Researcher: The target is the 5'-deoxynucleotidase HDDC2, with this sequence: MEISQLFEFMELVGRLKHMKRTGWVRLGINDPESIAGHMYRMALLATLVDTKENIDKAKVMEMALVHDLAEAIVGDITPHCGVSVEEKHRLEDDAMIEISKLLGNKGPDTLKLFREYELRESPEAKYVKDLDRLDLIMQAYEYEKRDQRSGQLDEFFSETPKISHPLLSKVANEIMIRRAAAIASSTITH

The starting minibinder is: MTPREKELRRLLLAELERLLARQQRARMRIARSGLPLRERERLYEEANERFWAADDRAKERYGR

The predicted pose of the binder on its target:
């Protein structure tokens, strides 16, 4: 393995620890989470998979860590930047090819995992997508509480009914219950 | 929120959307440039620094 390539990979991944998620930045959220923070919580939550399910736990943990890795190069591309979905996919796939070259013989498996996630066809990819949605609504709930913005981040909670995994859906519903209580509490306090 | 606070927030969010779109266009130009990865990383960092400076100014203008 080339030490210079490993070092470049470490520097690239290190940027994710400081790159802020665009969804929060566009809404003026102070001190928003990093991309790496989002990926970390998803990967940790992936351990919740029941061993009886036809889902490879180690795979979904790794997929959560890989799914946004391209953003270290191309940034967090949103619909607002005028880039088509097709161009976004091309740019992210090209970035993952470049990243895979830094990883030597580990690169092909990393690239394959990213591409599996992008297809959304395997049980693992679908589960990781549901984790992405769950982390988003949990983070929105936390920001509404932290910043006293009760009810102001409604747009993110439209993801709740899209979560199909039984356990993750129950957690999402608990988030919604707690959010409703927080909104009700804020209208009482003058 | 008061009507005044709602209006200032609307102006801030509109400005942040414009700033993000500009940053993303700059990142796209860099991504398509054909430059070596290390040089593109440097240019991305410069674009990022410009964005945060502009973000600070927008928050000073509308976030009070």
């Amino acid at each position: 393995m080339e030490i210079s390539q490993l070092f470049e990979f470490m520097e690239l991944v290190g940027r994710l620890k400081h790159m802020k998620r665009t969804g929060w930045v566009r809404l003026g959220i102070n001190d928003p989470e990093s991309i790496a923070g989002h990926m970390y919580r998803m990967a940790l939550l992936a351990t919740l998979v029941d061993t009886k399910e036809n889902i490879d736990k180690a795979k979904v943990m790794e997929m959560a860590l890989v799914h946004d890795l391209a953003e270290a190069i191309v940034g967090d591309i949103t619909p607002h930047c005028g880039v088509s979905v097709e161009e976004k996919h091309r740019l992210e796939d090209d970035a993952m090819i470049e990243i895979s070259k830094l990883l030597g013989n580990k690169g092909p498996d990393t690239l394959k995992l990213f591409r599996e996630y992008e297809l959304r066809e395997s049980p693992e990819a679908k589960y990781v997508k549901d984790l992405d949605r769950l982390d988003l609504i949990m983070q929105a709930y936390e920001y509404e509480k932290r910043d006293q913005r009760s009810g102001q981040l409604d747009e993110f909670f439209s993801e709740t009914p899209k979560i199909s995994h039984p356990l993750l859906s129950k957690v999402a519903n608990e988030i919604m219950i707690r959010r409703a209580a927080a909104i009700a509490s804020s209208t009482i306090t003058h | 929120m008061t009507p005044r606070e709602k209006e200032l927030r609307r102006l801030l969010l509109a400005e942040l959307e414009r700033l993000l779109a500009r940053q993303q266009r700059a990142r796209m130009r860099i991504a398509r440039s054909g430059l070596p990865l290390r040089e593109r990383e440097r240019l991305y960092e410069e674009a990022n620094e410009r964005f945060w400076a502009a973000d600070d100014r927008a928050k000073e203008r509308y976030g009070r």

Modeller: All structures and outcomes here come from comparing computed predictions of the interface, not from measurement.

Researcher: The first variant is L16I. What does that edit do?

Modeller: Leu16, in the binder's first helix, only grazes the target's Val25, Arg26, Leu27 and Gly28. With isoleucine the modelled interface improves, and this variant becomes the incumbent, the design that further edits build on. Ile16 rests against target Arg26, while binder Lys59 loses its packing against target Gly28. Branching nearer the backbone may bring the hydrophobic bulk closer to the arginine's carbon chain.

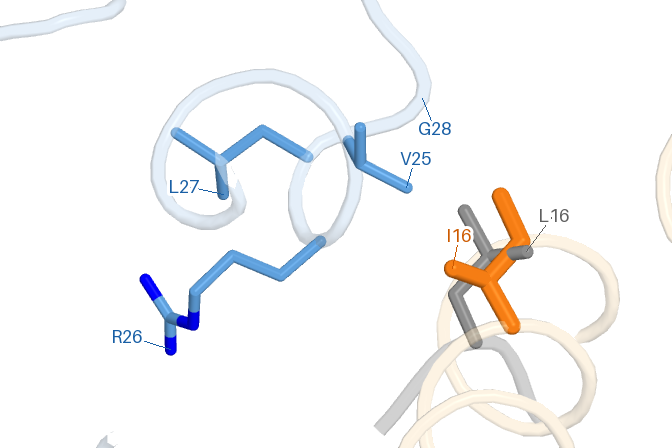
L16I beside target Val25, Arg26, Leu27 and Gly28, with the old side chain gray, the new one orange and target residues blue. Only one of the repeated predictions is pictured each time, with dashes for its possible hydrogen bonds; the text goes by what most predictions agree on, which may be fewer bonds.

Researcher: What about R9P+L37S?

Modeller: Binder Arg9, in the first helix, hydrogen bonds to the backbone of target Leu27 and lies near the like charge of target Arg149. Leu37, in the binder's second helix, contacts target Ile73. The variant scores far below the incumbent, and the binder cannot be placed reliably. Proline may disrupt the helix and serine may weaken a hydrophobic contact, but their effects cannot be separated.

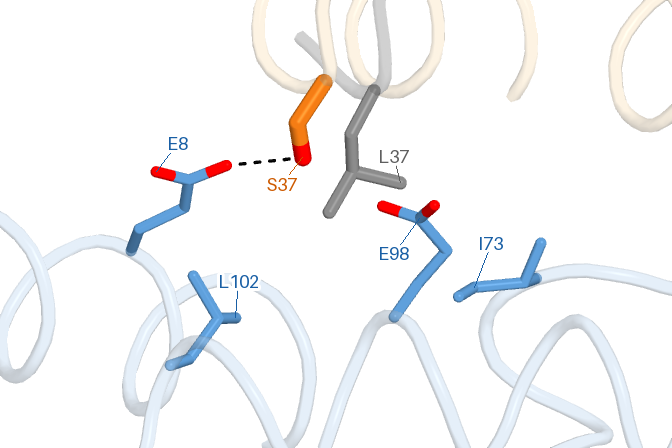
L37S with target Glu8, Ile73, Glu98 and Leu102.

Researcher: How does K59Y fare?

Modeller: Lys59, late in the binder's second helix, forms a hydrogen bond with target Asn30. The variant scores about level with the incumbent, so lysine stays. Tyrosine just brushes target Gly28, and binder Ile16 gains contact with target Val25. The lysine's hydrogen bond seems to be dispensable.

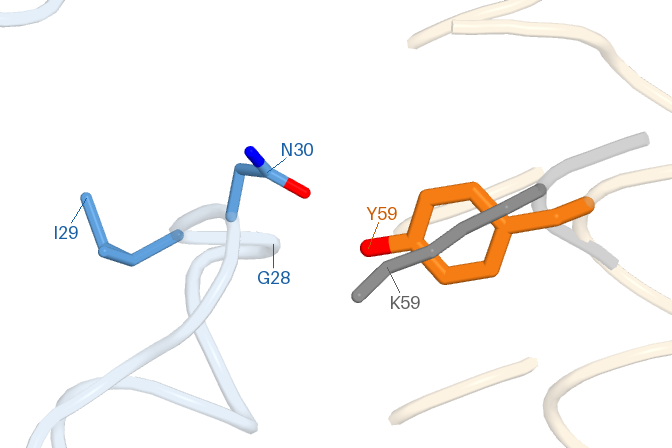
K59Y near target Gly28, Ile29 and Asn30.

Researcher: And Q24K, back in the first helix?

Modeller: Binder Gln24 hydrogen bonds to the backbone of target Asp76 and lies against target Cys81. The modelled interface deteriorates sharply, and the edit is dropped. No dependable arrangement of the complex emerges, so there are no new contacts to interpret. One possibility is that this site accommodates a neutral side chain much more easily than a positive charge.

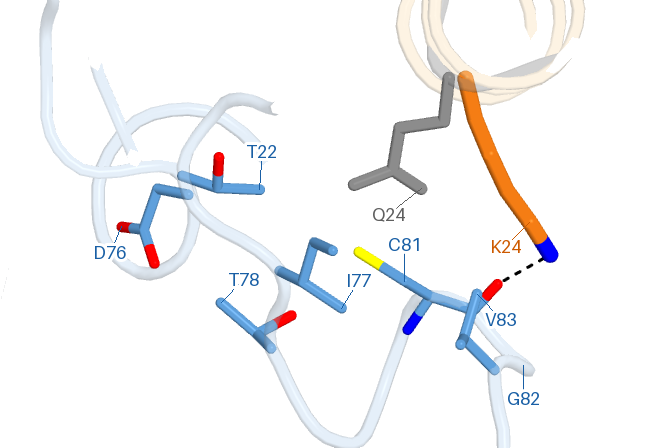
Q24K among target Asp76, Ile77, Thr78, Cys81 and Val83.

Researcher: What happens with K59R?

Modeller: This again replaces the binder lysine that bonds to target Asn30. The modelled interface is essentially unchanged, and the incumbent stands. Arginine also hydrogen bonds to Asn30, as another long, positive side chain readily can. Together with the tyrosine result, this suggests a tolerant position.

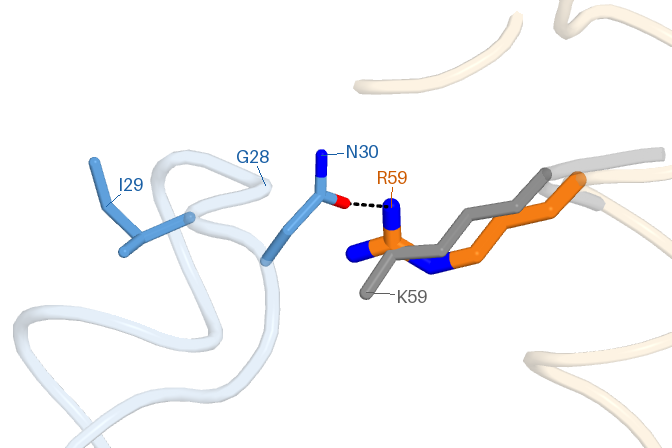
K59R near target Gly28, Ile29 and Asn30.

Researcher: What does R40V do?

Modeller: Arg40, in the binder's second helix, makes a salt bridge with target Glu98. The valine variant scores below the incumbent and is set aside. Its placement on the target is too uncertain for contacts to be read. A short, uncharged side chain cannot form that bridge, which is the likely cost.

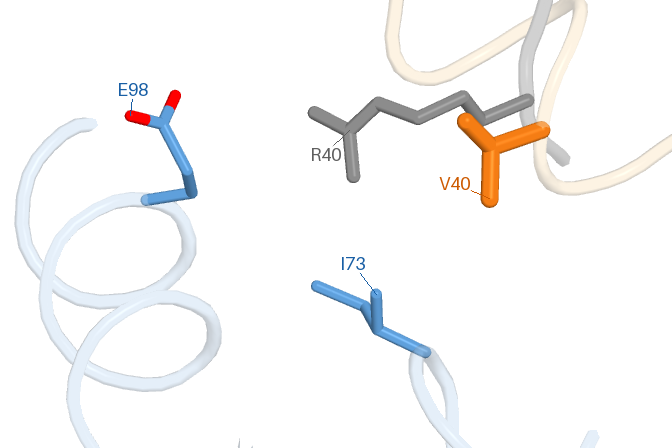
R40V with target Ile73 and Glu98.

Researcher: How about L20A?

Modeller: Leu20, in the binder's first helix, nestles against target Thr22, Val25 and Arg26. With alanine the modelled interface deteriorates severely, so leucine is retained. The prediction settles on no trustworthy position for the binder. Alanine's methyl group probably leaves unfilled a space where leucine supplies important hydrophobic packing.

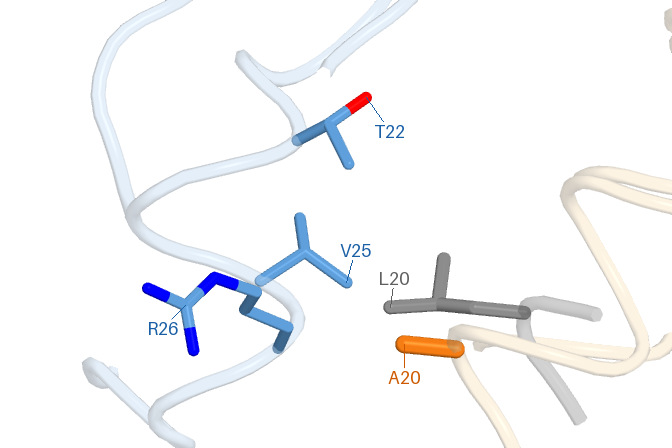
L20A beside target Thr22, Val25 and Arg26.

Researcher: What comes of E41L?

Modeller: Glu41, in the binder's second helix, touches target Leu12 and Arg15 and forms a salt bridge with the latter, but it also sits near the negative charge of target Glu8. This variant scores far above the incumbent and takes its place, carrying L16I along. Leu41 contacts target Leu12, Arg15 and now Ile73. Binder Glu45 picks up a salt bridge to target Arg15, while binder Tyr44 loses its hydrogen bond to the backbone of target Ile73. Leucine plausibly suits this largely nonpolar patch and removes the repulsion from Glu8.

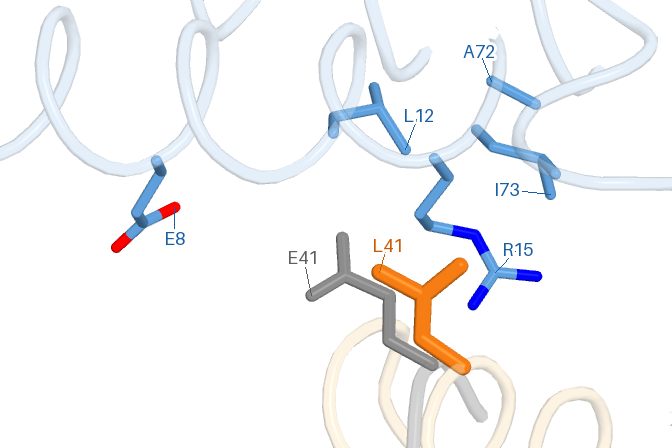
E41L among target Glu8, Leu12, Arg15, Ala72 and Ile73.

Researcher: And L41D at the same position?

Modeller: Binder Leu41 starts out against target Leu12, Arg15 and Ile73. Aspartate puts the variant far below the incumbent, and leucine stays. Asp41 keeps contact only with Arg15, although binder Tyr44 regains its bond to the target's Ile73 backbone. A short, charged side chain presumably cannot cover the hydrophobic surface.

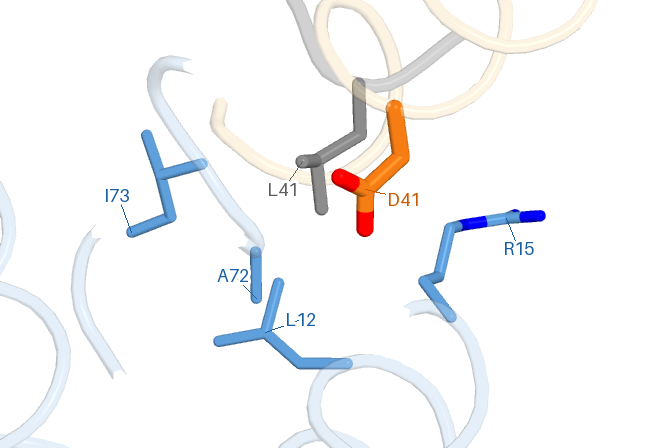
L41D with target Leu12, Arg15, Ala72 and Ile73.

Researcher: Where does Q24Y land?

Modeller: In the incumbent, binder Gln24 leans on target Cys81. The variant scores about the same and is not adopted. Tyrosine reaches target Ile77 and Val83 as well as Cys81, yet the wider contact brings no clear gain. Since a large ring fits, the earlier trouble with lysine more likely reflects charge than size.

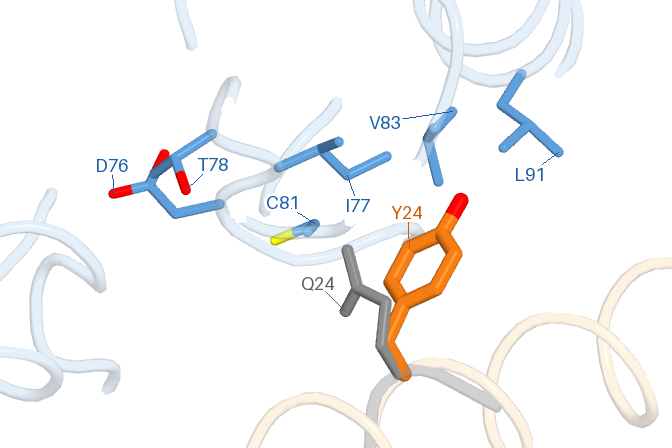
Q24Y among target Asp76, Ile77, Cys81 and Val83.

Researcher: What is the result for L41R?

Modeller: The edit replaces the binder leucine lying against target Leu12, Arg15 and Ile73. The modelled interface deteriorates greatly, so the incumbent holds. Arg41 forms salt bridges with target Glu8 and Glu11 and still touches Leu12, but no longer Arg15 or Ile73. Binder Met28 gains contact with target Ile77, and binder Tyr44 bonds to the target's Ile73 backbone. Glutamate, aspartate and arginine all trail leucine here, suggesting that nonpolar fit matters more than charge pairing.

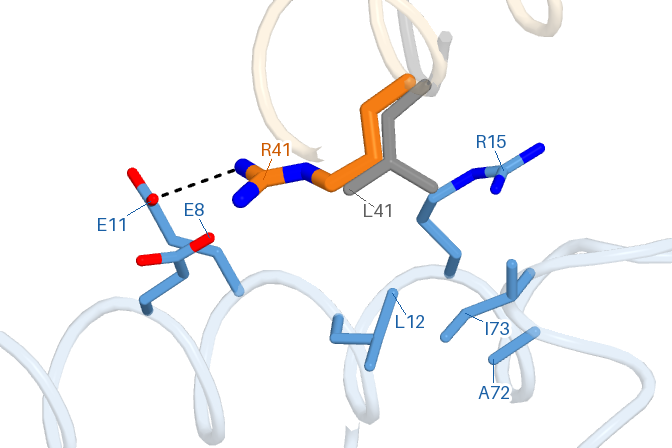
L41R with target Glu8, Glu11, Leu12, Arg15 and Ile73.

Researcher: What about R27A?

Modeller: Arg27, in the binder's first helix, makes only glancing contact with target Val74 and Gly75. Alanine leaves the modelled interface about as it was, and the edit is not carried forward. Ala27 has no consistent target partner, while binder Gln24 gains a hydrogen bond to target Thr78. The arginine appears to contribute little overall.

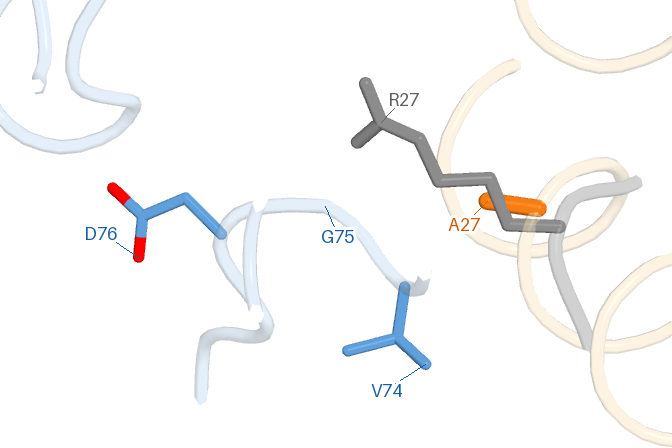
R27A near target Val74, Gly75 and Asp76.

Researcher: How does N48D+D55Y compare?

Modeller: Neither Asn48 nor Asp55, both in the binder's second helix, has a persistent contact with the target. The modelled interface improves, and both edits join the incumbent. Asp48 still finds no steady partner, whereas Tyr55 lies against target Val25. Binder Lys59 gains a hydrogen bond to the backbone of target Gly28, and binder Glu45 loses its bridge to target Arg15. The ring's packing is a plausible cause, but this pair alone cannot assign the credit.

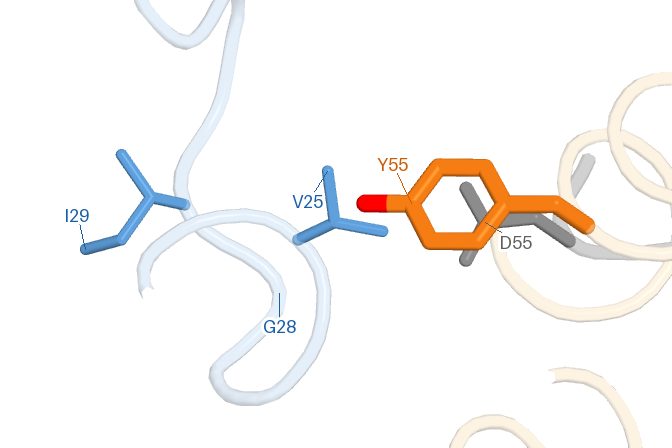
D55Y beside target Val25, Gly28 and Ile29.

Researcher: What follows from Y55H?

Modeller: Binder Tyr55 sits against target Val25. With histidine the variant scores on a par with the incumbent, which keeps its tyrosine. His55 only skims Val25. Elsewhere, binder Arg9 bonds to the backbone of target Leu27, binder Arg38 pairs with target Glu8, and binder Lys59 rests against target Gly28. A smaller ring may be enough, or those other contacts may compensate.

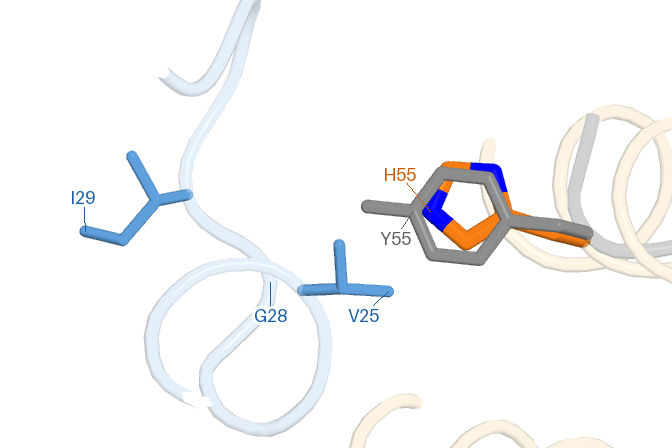
Y55H beside target Val25, Gly28 and Ile29.

Researcher: And I16K?

Modeller: Binder Ile16 is in contact with target Arg26. The lysine variant scores far below the incumbent and is discarded. Lys16 still touches Arg26 and hydrogen bonds to its backbone, while binder Glu17 gains a salt bridge with that arginine and binder Met28 meets target Ile77. However, the binder's Leu13, Leu20 and Lys59 lose their respective contacts with the target's Leu27, Thr22 and Gly28 backbone. A long, charged side chain here seems to unsettle the surrounding fit by more than the new bonds repay.

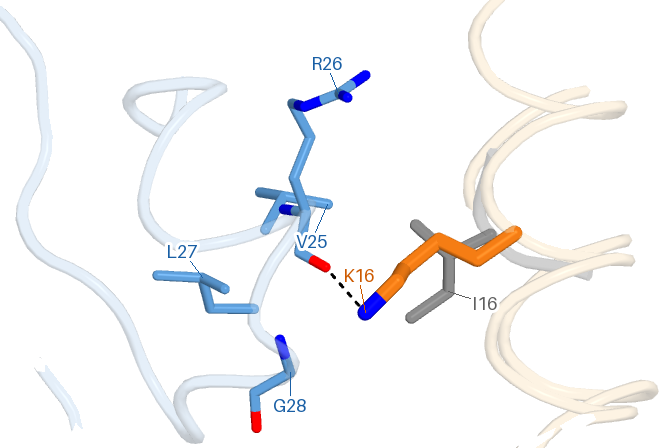
I16K with target Val25, Arg26, Leu27 and Gly28.

Researcher: What does Y55V show?

Modeller: It swaps out the binder tyrosine that covers target Val25. The modelled interface deteriorates, so tyrosine remains. Val55 makes no lasting target contact, and binder Lys59 loses its bond to the target's Gly28 backbone, though binder Glu45 again pairs with target Arg15. Valine is probably too short to reach where either ring can. Since binder Asp48 is unchanged, this supports a contribution from position 55 itself.

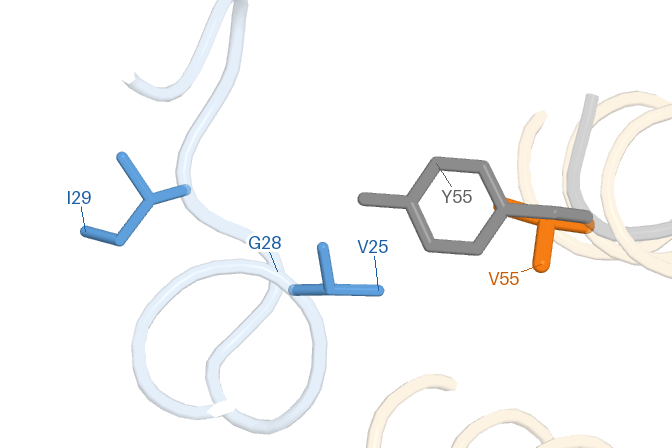
Y55V beside target Val25, Gly28 and Ile29.

Researcher: How does E45M turn out?

Modeller: Glu45, in the binder's second helix, is only in faint contact with target Arg15 in the incumbent. The two designs score about equally, and glutamate stays. Methionine's contact with Arg15 is just as marginal, while binder Arg38 gains a salt bridge to target Glu8. Position 45 seems too peripheral for this exchange to matter.

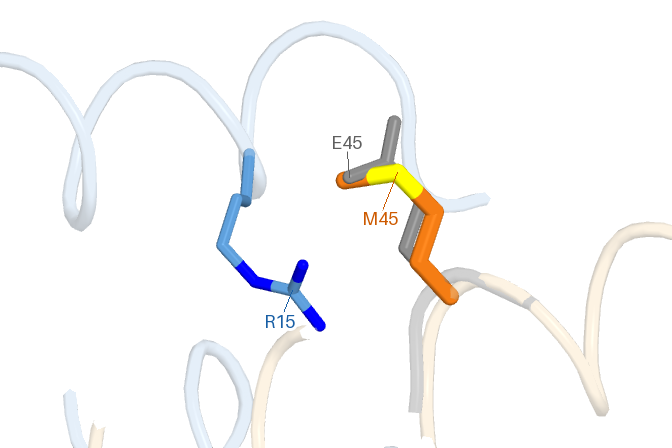
E45M near target Arg15.

Researcher: Which design is best overall?

Modeller: The one carrying L16I+E41L+N48D+D55Y. It scores far above the starting design, and its interface is predicted with confidence. Its sequence is: MTPREKELRRLLLAEIERLLARQQRARMRIARSGLPLRERLRLYEEADERFWAAYDRAKERYGR

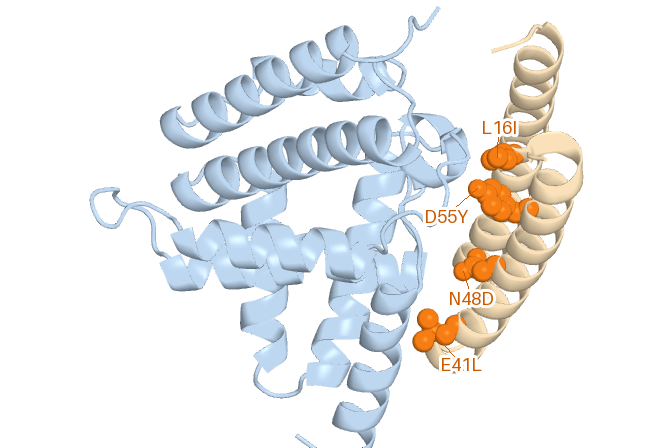
The whole final complex, with the target pale blue, the binder pale orange and the side chains that differ from the start as orange spheres.

Researcher: So what does this target want from a binder?

Modeller: The predictions favor hydrophobic coverage of two target patches. Around the target's Thr22 and Val25 to Leu27, the binder does best with isoleucine at 16, leucine at 20 and a ring at 55, either tyrosine or histidine. Binder Leu13, Phe51 and Trp52 also pack in this region, though no variant tests them. At the target's Leu12, Arg15 and Ile73, leucine at binder position 41 brings the largest predicted gain, with binder Leu37 and Tyr44 also touching Ile73.

Beyond those patches, the predictions favor keeping binder Arg40 opposite target Glu98, and a neutral residue such as glutamine or tyrosine at binder position 24. Binder positions 27, 45 and 59 tolerate the replacements tried. The things to avoid in the binder are either charge at 41, lysine at 16 or 24, small side chains at 20, 40 or 55, and the R9P+L37S combination. In these models, extra salt bridges do not make up for lost packing at the main hydrophobic sites.